# Fitting a minibinder to a periplasmic hemin-binding protein

How can a small helical protein cover greasy side chains without stranding the polar groups among them? That was the problem posed by this site on the periplasmic hemin-binding protein of Enterobacteriaceae, where methionines, leucines and aromatic rings lay beside histidines, aspartates and glycine-rich loops. Burying nonpolar surface generally helps binding, but a polar group stripped of water needs a new partner.

Target sequence: MLFILSHGGMNTLVAGQHTAADGAIRAAGLQNAMQGFDHYRAMSQEGVAASQADLVVISADGLKGMGGEAGLWKLPGLAQTPAGRHKQLLTIDDMALLGFGPRTPQAIIALRNKAEQLP

Starting binder, 66 residues: SRERKARRLALIGLRRFRRLRRAKGKPPSDRQIRLAYAFLLKFGRPNPDGEERLDEPVAILDAMFA

Predicted starting complex, target first:
Amino acid sequence: MLFILSHGGMNTLVAGQHTAADGAIRAAGLQNAMQGFDHYRAMSQEGVAASQADLVVISADGLKGMGGEAGLWKLPGLAQTPAGRHKQLLTIDDMALLGFGPRTPQAIIALRNKAEQLP
Amino acid sequence: SRERKARRLALIGLRRFRRLRRAKGKPPSDRQIRLAYAFLLKFGRPNPDGEERLDEPVAILDAMFA
């Protein structure tokens, strides 16, 4: 599972280990595709392609800022992953995952349910 | 109100972000301040009392503007 953070024309980030997003992925019983580094990092073609992510998670606002699903799947490296080949996407409110608020348990359940539905 | 609390939280986070950037010798531009405020305001909506959890949103902003 790959969590992408995008906001308002700023750099697109991926969530490494020891982040709120990483914590949510692990709480869902899933593996974060971003291994080998801590914290948030700028998205790179090489890192994404090497991750072999089977599911992409992004906010509705982040997805809109990329030009929708069509724009997302054009991102370098992402087309070479299982998620890109099978167009496996979950939109989720990034503040529900990052905020550790009352909506975080529902967000974790949504991650697990989507992962269980992957081919 | 919830909106007033979210704005207060966003302003606290913005002060921390500006302090962090100045300590690095990289003070944010006016455009970066506007974008950072909009992001922090979004964070504040689900958690108006989330002051102790501002470290990660501030770190995200720092990475976004690095």
């Amino acid at each position: 599972m790959l969590f992408i953070l995008s906001h308002g024309g700023m750099n697109t980030l991926v969530a490494g280990q020891h982040t709120a997003a990483d914590g949510a992925i692990r709480a869902a019983g899933l593996q974060n595709a971003m291994q080998g580094f801590d914290h948030y990092r700028a998205m790179s073609q090489e890192g994404v392609a090497a991750s072999q992510a089977d599911l992409v998670v992004i906010s509705a606002d982040g997805l809109k800022g990329m030009g929708g699903e069509a724009g997302l799947w054009k991102l370098p490296g992402l087309a070479q992953t299982p998620a890109g080949r099978h167009k496996q996407l979950l939109t989720i409110d990034d503040m529900a995952l990052l905020g550790f608020g009352p909506r975080t348990p529902q967000a974790i359940i949504a991650l697990r349910n989507k992962a269980e539905q992957l081919p | 109100s919830r909106e007033r609390k979210a704005r207060r939280l966003a302003l606290i986070g913005l002060r921390r972000f500006r302090r962090l950037r100045r300590a690095k010798g990289k003070p944010p531009s006016d455009r970066q301040i506007r974008l950072a405020y909009a992001f922090l305001l979004k964070f504040g909506r689900p958690n108006p009392d989330g002051e102790e959890r501002l470290d990660e949103p501030v770190a995200i902003l720092d990475a976004m503007f690095a």

All structures and binding outcomes here were predicted by computer, and none was measured. Each candidate was built from the best design so far and compared with it. Mutations were always in the binder, and target residues are identified as such.

## p.Leu35Ile/p.Ile60Val/p.Phe65Met

With p.Leu35Ile/p.Ile60Val/p.Phe65Met, predicted affinity was essentially unchanged. Leu35 in helix 2 and Phe65 in helix 3 had rested against target Met10, and Ile60 in helix 3 against target Leu5 and Tyr40. The replacements stayed hydrophobic, which may explain the tolerance, but their placement was uncertain. The starting design was kept.

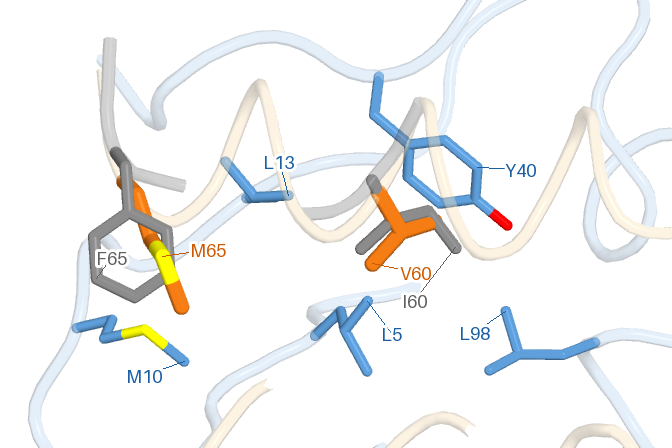
Mutations p.Ile60Val/p.Phe65Met, with old side chains gray, new ones orange, and target residues, including Leu5, Met10 and Tyr40, blue. Dashes in these pictures mark polar contacts in a single prediction; the description keeps to bonds found in a majority of the models.

## p.Pro46Ala/p.Arg53Gln/p.Met64Phe

The candidate p.Pro46Ala/p.Arg53Gln/p.Met64Phe ranked higher and was carried forward. In helix 2, Ala46 settled against target Met95, which proline had only grazed. In helix 3, Gln53 touched target Gly99 but lacked arginine's hydrogen bonds to that loop. Phe64 kept methionine's contacts with target Leu5, His7, Met10 and Leu13, and added packing against target Asn11. Better packing may have outweighed the lost bonds, though no single mutation could be credited.

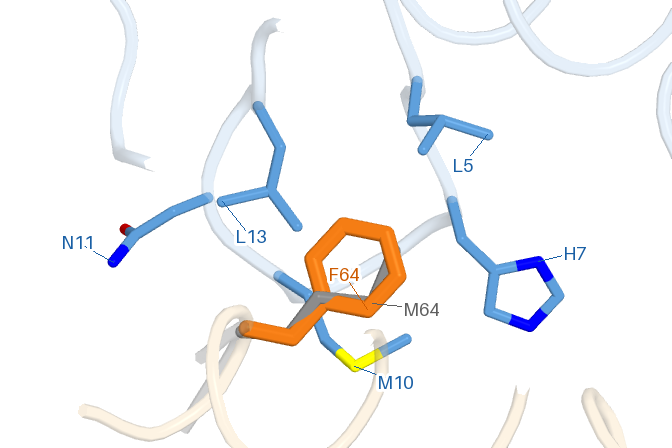
Mutation p.Met64Phe among target Leu5, His7, Met10, Asn11 and Leu13.

## p.Leu35Tyr/p.Glu56Ala/p.Ile60Leu

Predicted affinity decreased sharply with p.Leu35Tyr/p.Glu56Ala/p.Ile60Leu. Glu56 in helix 3 had hydrogen-bonded to target Tyr40 and the backbone of target Ala20, which alanine's methyl group cannot do. No reliable complex emerged, so the altered shapes at positions 35 and 60 could also have contributed.

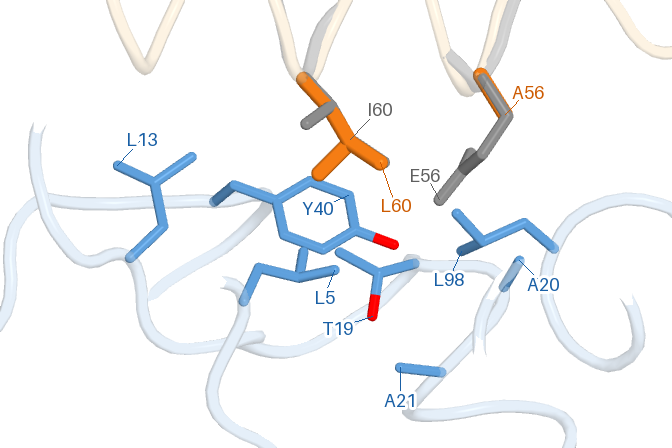
Mutations p.Glu56Ala/p.Ile60Leu, overlaid on the earlier design's pose, near target Leu5, Ala20 and Tyr40.

## p.Phe39Arg/p.Glu56Asn

The pair p.Phe39Arg/p.Glu56Asn was predicted to weaken binding greatly. Phe39 in helix 2 had lain against target His7 and Met95. Arginine may have brought a charge into that packed spot, while asparagine may have been too short for glutamate's hydrogen bonds. The modelled arrangement was too uncertain to check either idea.

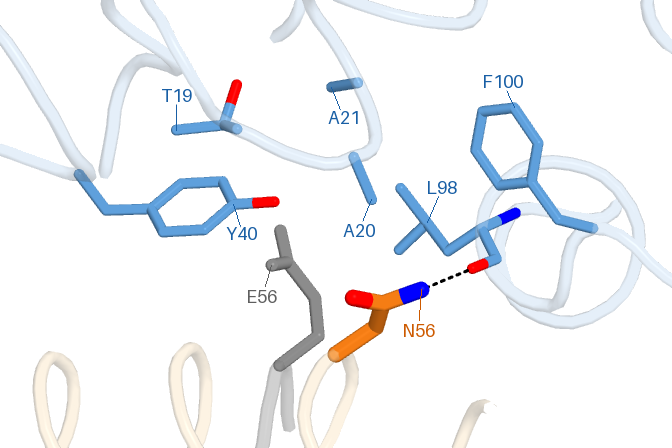
Mutation p.Glu56Asn beside target Thr19, Ala20 and Tyr40.

## p.Leu35Gln/p.Ala59Asp/p.Asp62Arg

Together, p.Leu35Gln/p.Ala59Asp/p.Asp62Arg were computed to be favorable, giving a new best design so far. Gln35 preserved the contact with target Met10 and added a hydrogen bond to the backbone of target Gly8. Glutamine can do both because its amide sits on a nonpolar stem. In helix 3, Asp59 gained a hydrogen bond to target His39, while position 62 remained without a stable partner. The new bonds apparently offset losses elsewhere, including the bond from binder Arg31 to target Gly9.

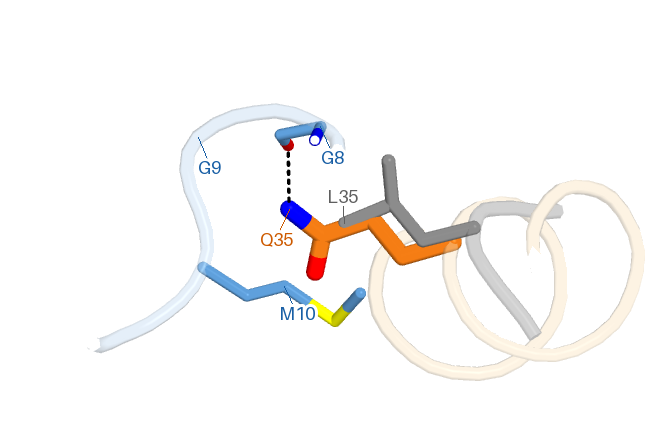
Mutation p.Leu35Gln beside target Gly8, Gly9 and Met10.

## p.Phe39Leu/p.Phe43Val/p.Phe64His

The candidate p.Phe39Leu/p.Phe43Val/p.Phe64His ranked far lower. These phenylalanines had covered much of the site's nonpolar surface, with Phe43 in helix 2 lying on target Met95, Leu98 and Gly99. Smaller or more polar side chains plausibly eroded that cover, although the binder could not be placed with confidence.

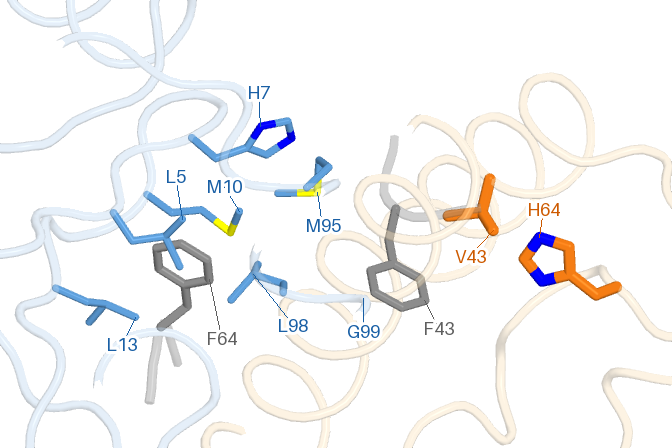
Mutations p.Phe43Val/p.Phe64His, overlaid on the earlier design's pose, near target Met10, Leu13, Met95 and Leu98.

## p.Gln53Arg/p.Glu56Gln/p.Asp59Ser

The combination p.Gln53Arg/p.Glu56Gln/p.Asp59Ser was expected to reduce affinity. Arg53 regained a hydrogen bond to the backbone of target Gly99, but Gln56 lost the bonds to target Ala20 and Tyr40, and Ser59 lost the bond to target His39. Since glutamine is about the size of glutamate, the bonds at position 56 may have depended on the carboxylate itself.

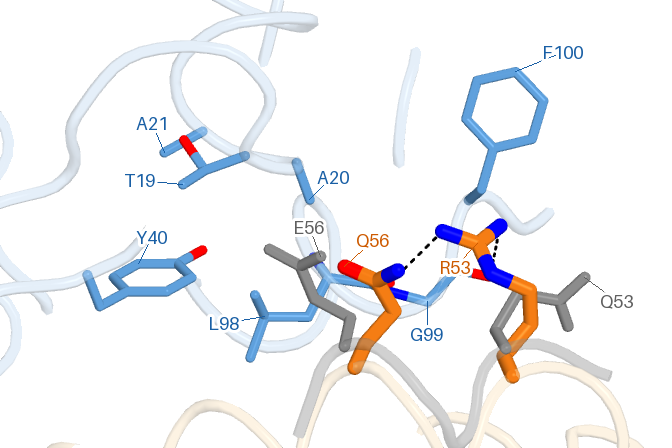
Mutations p.Gln53Arg/p.Glu56Gln with target Ala20, Tyr40, Gly99 and Phe100.

## p.Lys42Asp/p.Glu56Lys/p.Ala63Phe

Predicted affinity decreased with p.Lys42Asp/p.Glu56Lys/p.Ala63Phe. Lys42 in helix 2 had formed a salt bridge with target Asp61. Asp42 hydrogen-bonded to target His7 but put a like charge near that aspartate, and Lys56 lost glutamate's hydrogen bonds. In helix 3, Phe63 kept alanine's contacts with target Leu13 and Tyr40 and reached target His39, apparently too little to repay the charge reversals.

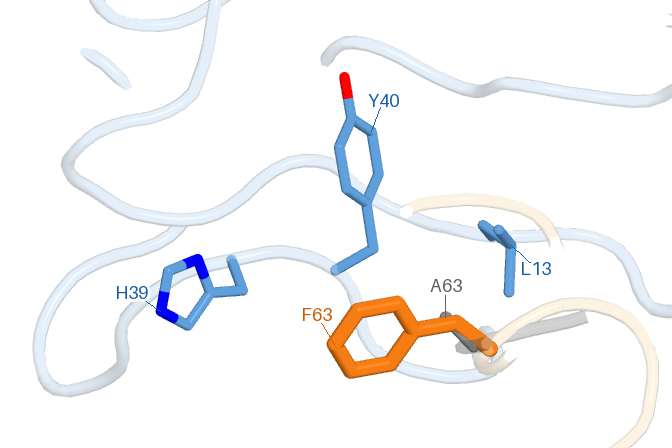
Mutation p.Ala63Phe beside target Leu13, His39 and Tyr40.

## p.Ala38Arg/p.Pro57Tyr

The pair p.Ala38Arg/p.Pro57Tyr was computed to be strongly unfavorable. Ala38 in helix 2 had brushed target His7, whereas Arg38 found no lasting partner. Tyr57 in helix 3 only skimmed target Leu98 and Gly99. Binder Gln35 and Asp59 lost their hydrogen bonds, suggesting a shifted fit, but contacts at the mutated positions did not explain so large a drop.

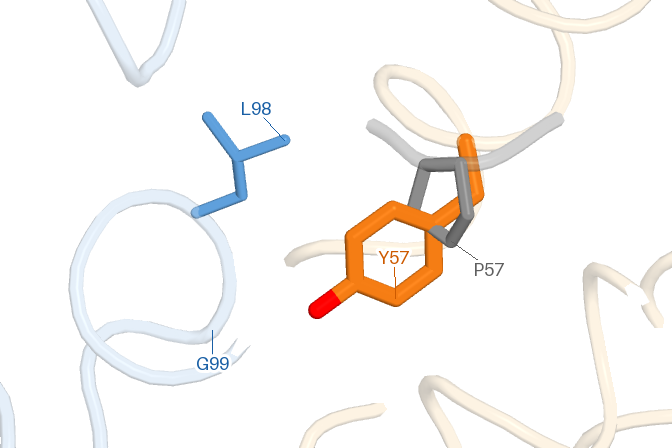
Mutation p.Pro57Tyr near target Leu98 and Gly99.

## p.Gln35Tyr/p.Gln53Lys

With p.Gln35Tyr/p.Gln53Lys, the design ranked lower. Lys53 hydrogen-bonded to the backbone of target Gly99 and Phe100, a loop glutamine had hardly reached. However, Tyr35 gave up both target Gly8 and Met10, and binder Asp59 lost its bond to target His39. The bulky ring may have fitted poorly, consistent with the earlier candidate carrying Tyr35.

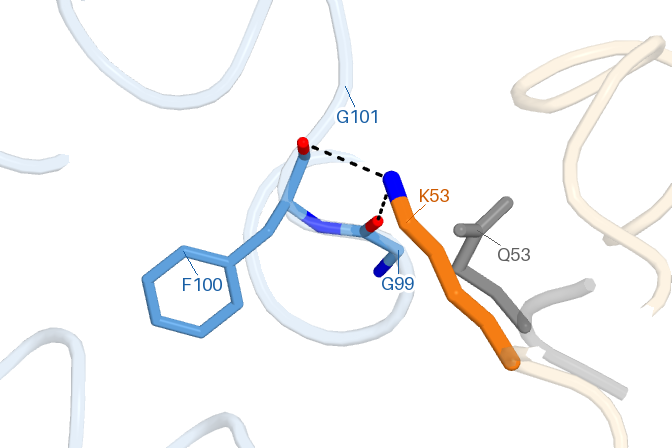
Mutation p.Gln53Lys beside target Gly99, Phe100 and Gly101.

## p.Ala46Ser/p.Glu56Thr/p.Ile60Asn

A large decrease in predicted affinity followed p.Ala46Ser/p.Glu56Thr/p.Ile60Asn. Ala46 had contacted target Met95, and Ile60 target Leu5, Tyr40 and Leu98. Polar replacements probably suited those surfaces poorly, and threonine lacked glutamate's reach and charge. No dependable structure was available to separate these effects.

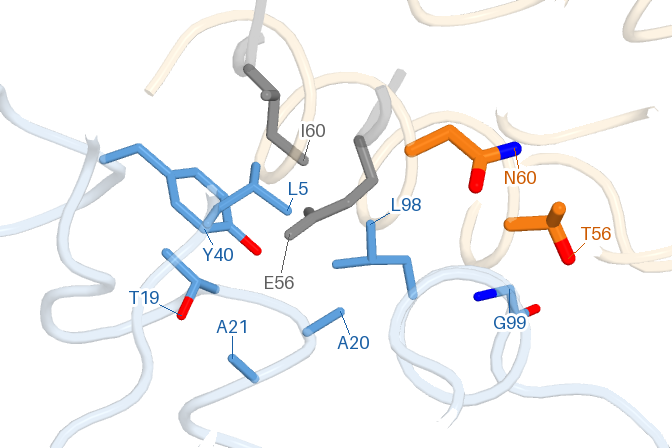
Mutations p.Glu56Thr/p.Ile60Asn, overlaid on the earlier design's pose, near target Leu5, Ala20, Tyr40 and Leu98.

## p.Phe39Ile/p.Asp59Phe

The mutations p.Phe39Ile/p.Asp59Phe were expected to reduce affinity substantially. Ile39 still touched target His7 but exchanged target Met95 for Met10. Phe59 made no lasting contact in place of the bond to target His39, and binder Gln35 lost its bond to target Gly8. Hydrophobic character alone seemed insufficient to preserve the fit.

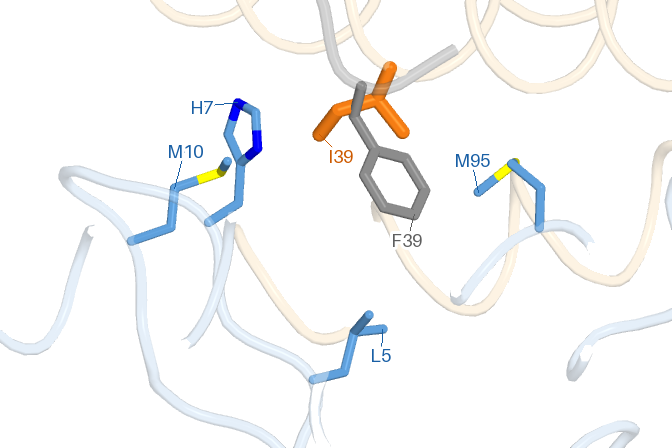
Mutation p.Phe39Ile among target Leu5, His7, Met10 and Met95.

## p.Lys42Arg/p.Asp59Glu/p.Phe64Met

The candidate p.Lys42Arg/p.Asp59Glu/p.Phe64Met was predicted to weaken binding. Arg42 formed salt bridges with target Asp61 and Asp94, but Glu59 did not keep the bond to target His39. Met64 occupied much the same patch as phenylalanine, touching target His7 while no longer packing against target Asn11. Losing the ring or the hydrogen bond may have outweighed the added salt bridge.

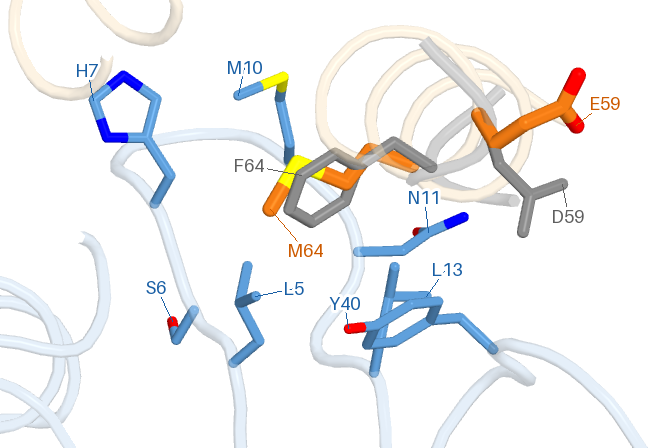
Mutations p.Asp59Glu/p.Phe64Met with target His7, Met10, Asn11 and Tyr40.

## p.Phe43Lys/p.Phe64Gln

With p.Phe43Lys/p.Phe64Gln, the design ranked much lower. Phe43 had covered target Met95 and Leu98, and Phe64 target Leu5, Met10 and Leu13. Burying a charge and an amide on those surfaces would probably be costly, though the new contacts could not be established.

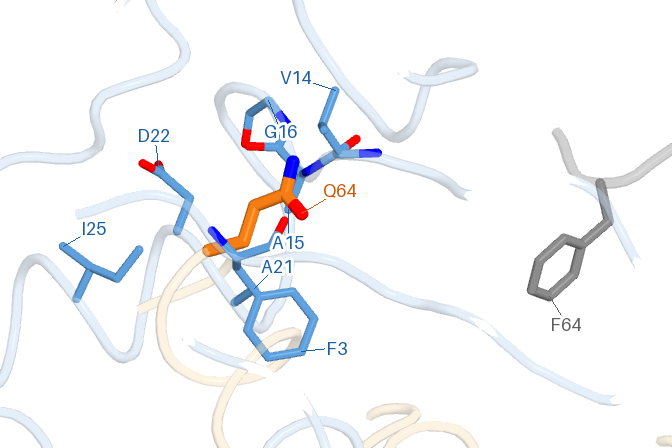
Mutation p.Phe64Gln, overlaid on the earlier design's pose, with target Phe3, Val14, Ala21 and Ile25.

## p.Arg2Gln/p.Asn47Gln

Predicted affinity decreased steeply with p.Arg2Gln/p.Asn47Gln. Arg2 in helix 1 had made no stable target contact, while the loop residue Asn47 had hydrogen-bonded to the backbone of target Met95. A longer amide may have spoiled that geometry, or Arg2 may have mattered to the binder's fold. Without a trustworthy structure, the cause stayed open.

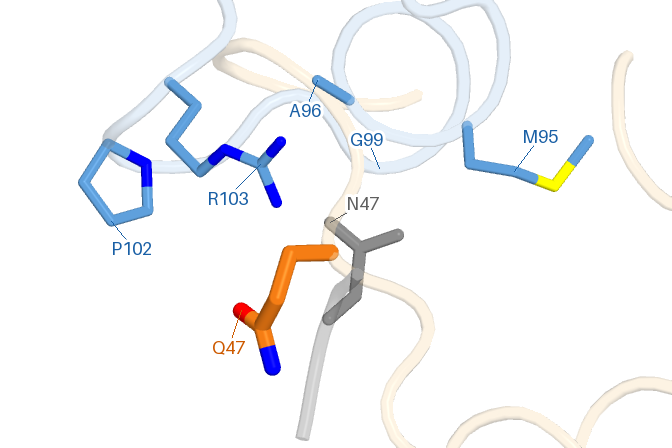
Mutation p.Asn47Gln, overlaid on the earlier design's pose, near target Met95, Gly99 and Pro102.

## p.Phe39Glu/p.Ala63Gly/p.Phe65Met

The set p.Phe39Glu/p.Ala63Gly/p.Phe65Met was computed to be highly unfavorable. A carboxylate replaced the ring that had met target His7 and Met95, and glycine removed the methyl group facing target Leu13 and Tyr40, perhaps also loosening helix 3. The complex was poorly defined, leaving each mutation's share, including that of Met65, unknown.

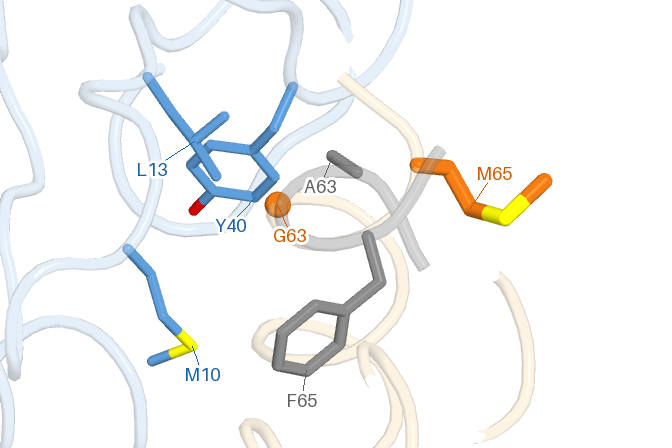
Mutations p.Ala63Gly/p.Phe65Met, overlaid on the earlier design's pose, near target Met10, Leu13 and Tyr40.

## p.Phe43Ala/p.Phe64Met

The pair p.Phe43Ala/p.Phe64Met was predicted to weaken binding markedly. Alanine was probably too small to cover target Met95 and Leu98, and Met64 had already appeared in a lower-ranked candidate. No credible binding arrangement emerged to show which loss mattered more.

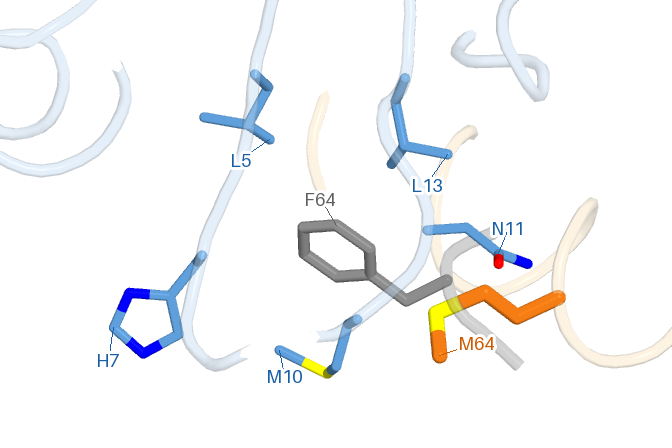
Mutation p.Phe64Met, overlaid on the earlier design's pose, among target Leu5, Met10 and Leu13.

## p.Phe43Leu/p.Pro57Tyr

Predicted affinity increased with p.Phe43Leu/p.Pro57Tyr, and both mutations were kept. Leu43 maintained contact with target Met95 and Leu98 but left target Gly99, while binder Asn47 gained hydrogen bonds to the backbone of target Gly99 and Phe100. Leucine may have supplied enough nonpolar bulk while letting the loops meet. Tyr57 again only skimmed the target, and binder Asp59 lost its hydrogen bond. In hindsight, Arg38 seemed the likelier liability in the earlier Tyr57 candidate.

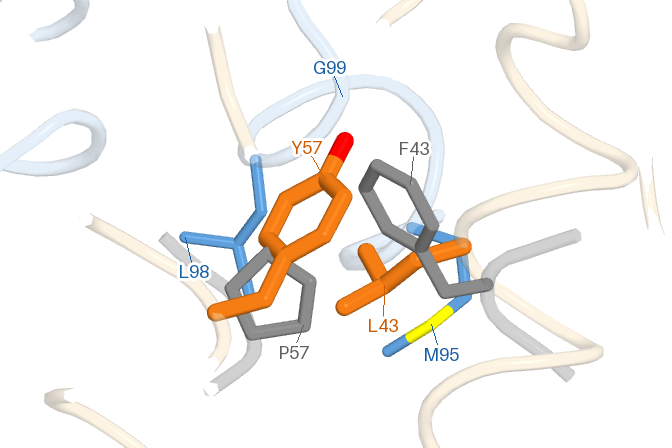
Mutations p.Phe43Leu/p.Pro57Tyr beside target Met95, Leu98 and Gly99.

## p.Gln53Arg/p.Ala63Met

The candidate p.Gln53Arg/p.Ala63Met was expected to enhance affinity and was adopted. Arg53, the starting residue, lay against target Phe100 as glutamine had. Met63 kept the contacts with target Leu13 and Tyr40 and extended to target Arg41, and the backbones of binder Met63 and Ala66 gained hydrogen bonds to target Asn11. Some contacts disappeared, including a bond from binder Arg62 to the backbone of target Tyr40. The gains suggested a role for methionine's long, flexible side chain, though it was never tested alone.

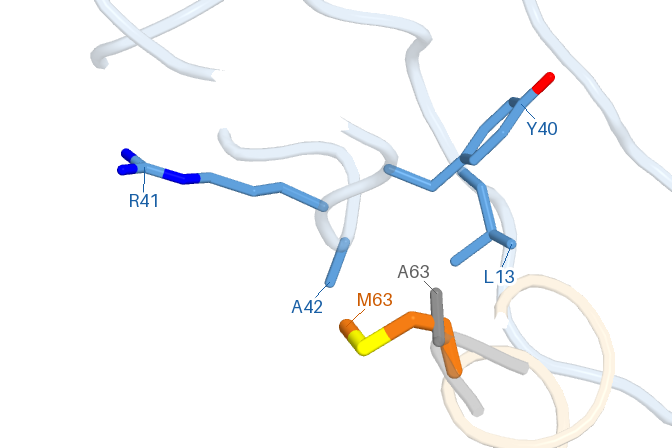
Mutation p.Ala63Met beside target Leu13, Tyr40, Arg41 and Ala42.

## The resulting design

That last candidate was the best overall, ranking far higher than the start, with a confidently modelled interface. It carried p.Leu35Gln/p.Phe43Leu/p.Pro46Ala/p.Pro57Tyr/p.Ala59Asp/p.Asp62Arg/p.Ala63Met/p.Met64Phe.

Final sequence: SRERKARRLALIGLRRFRRLRRAKGKPPSDRQIRQAYAFLLKLGRANPDGEERLDEYVDILRMFFA

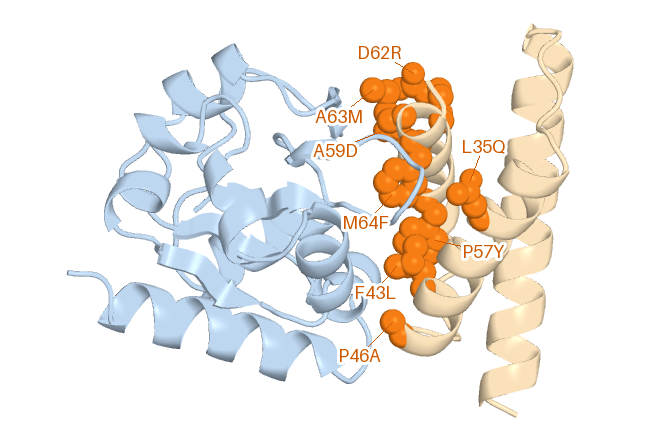
The whole final complex, with the target pale blue, the binder pale orange, and side chains that differ from the start as orange spheres.

## What this target wants from a binder

Because mutations always came in groups, preferences at single positions remained inferences. The predictions favored nonpolar cover for two patches. On binder helix 2, an aromatic Phe39, a medium-sized Leu43 and a small Ala46 gathered around target Met95. On helix 3, the hydrophobic Ile60, Met63, Phe64 and Phe65 covered target Leu5, Met10, Leu13 and Tyr40.

Around those patches, the predictions favored polar groups of suitable length: binder Glu56 for target Tyr40 and the target backbone at Ala20, binder Gln35 for the target backbone at Gly8, and binder Asn47 for the target backbone at Gly99 and Phe100. The end of the binder also offered its own backbone to target Asn11. The salt bridge from binder Lys42 and the hydrogen bond from binder Asp59 seemed less essential, since neither persisted in the final model.

The predictions disfavored every candidate that replaced binder Phe39, Glu56 or Phe64. They also argued against tyrosine at binder position 35, an acid at 42, a small or charged residue at 43, and a polar one at 60.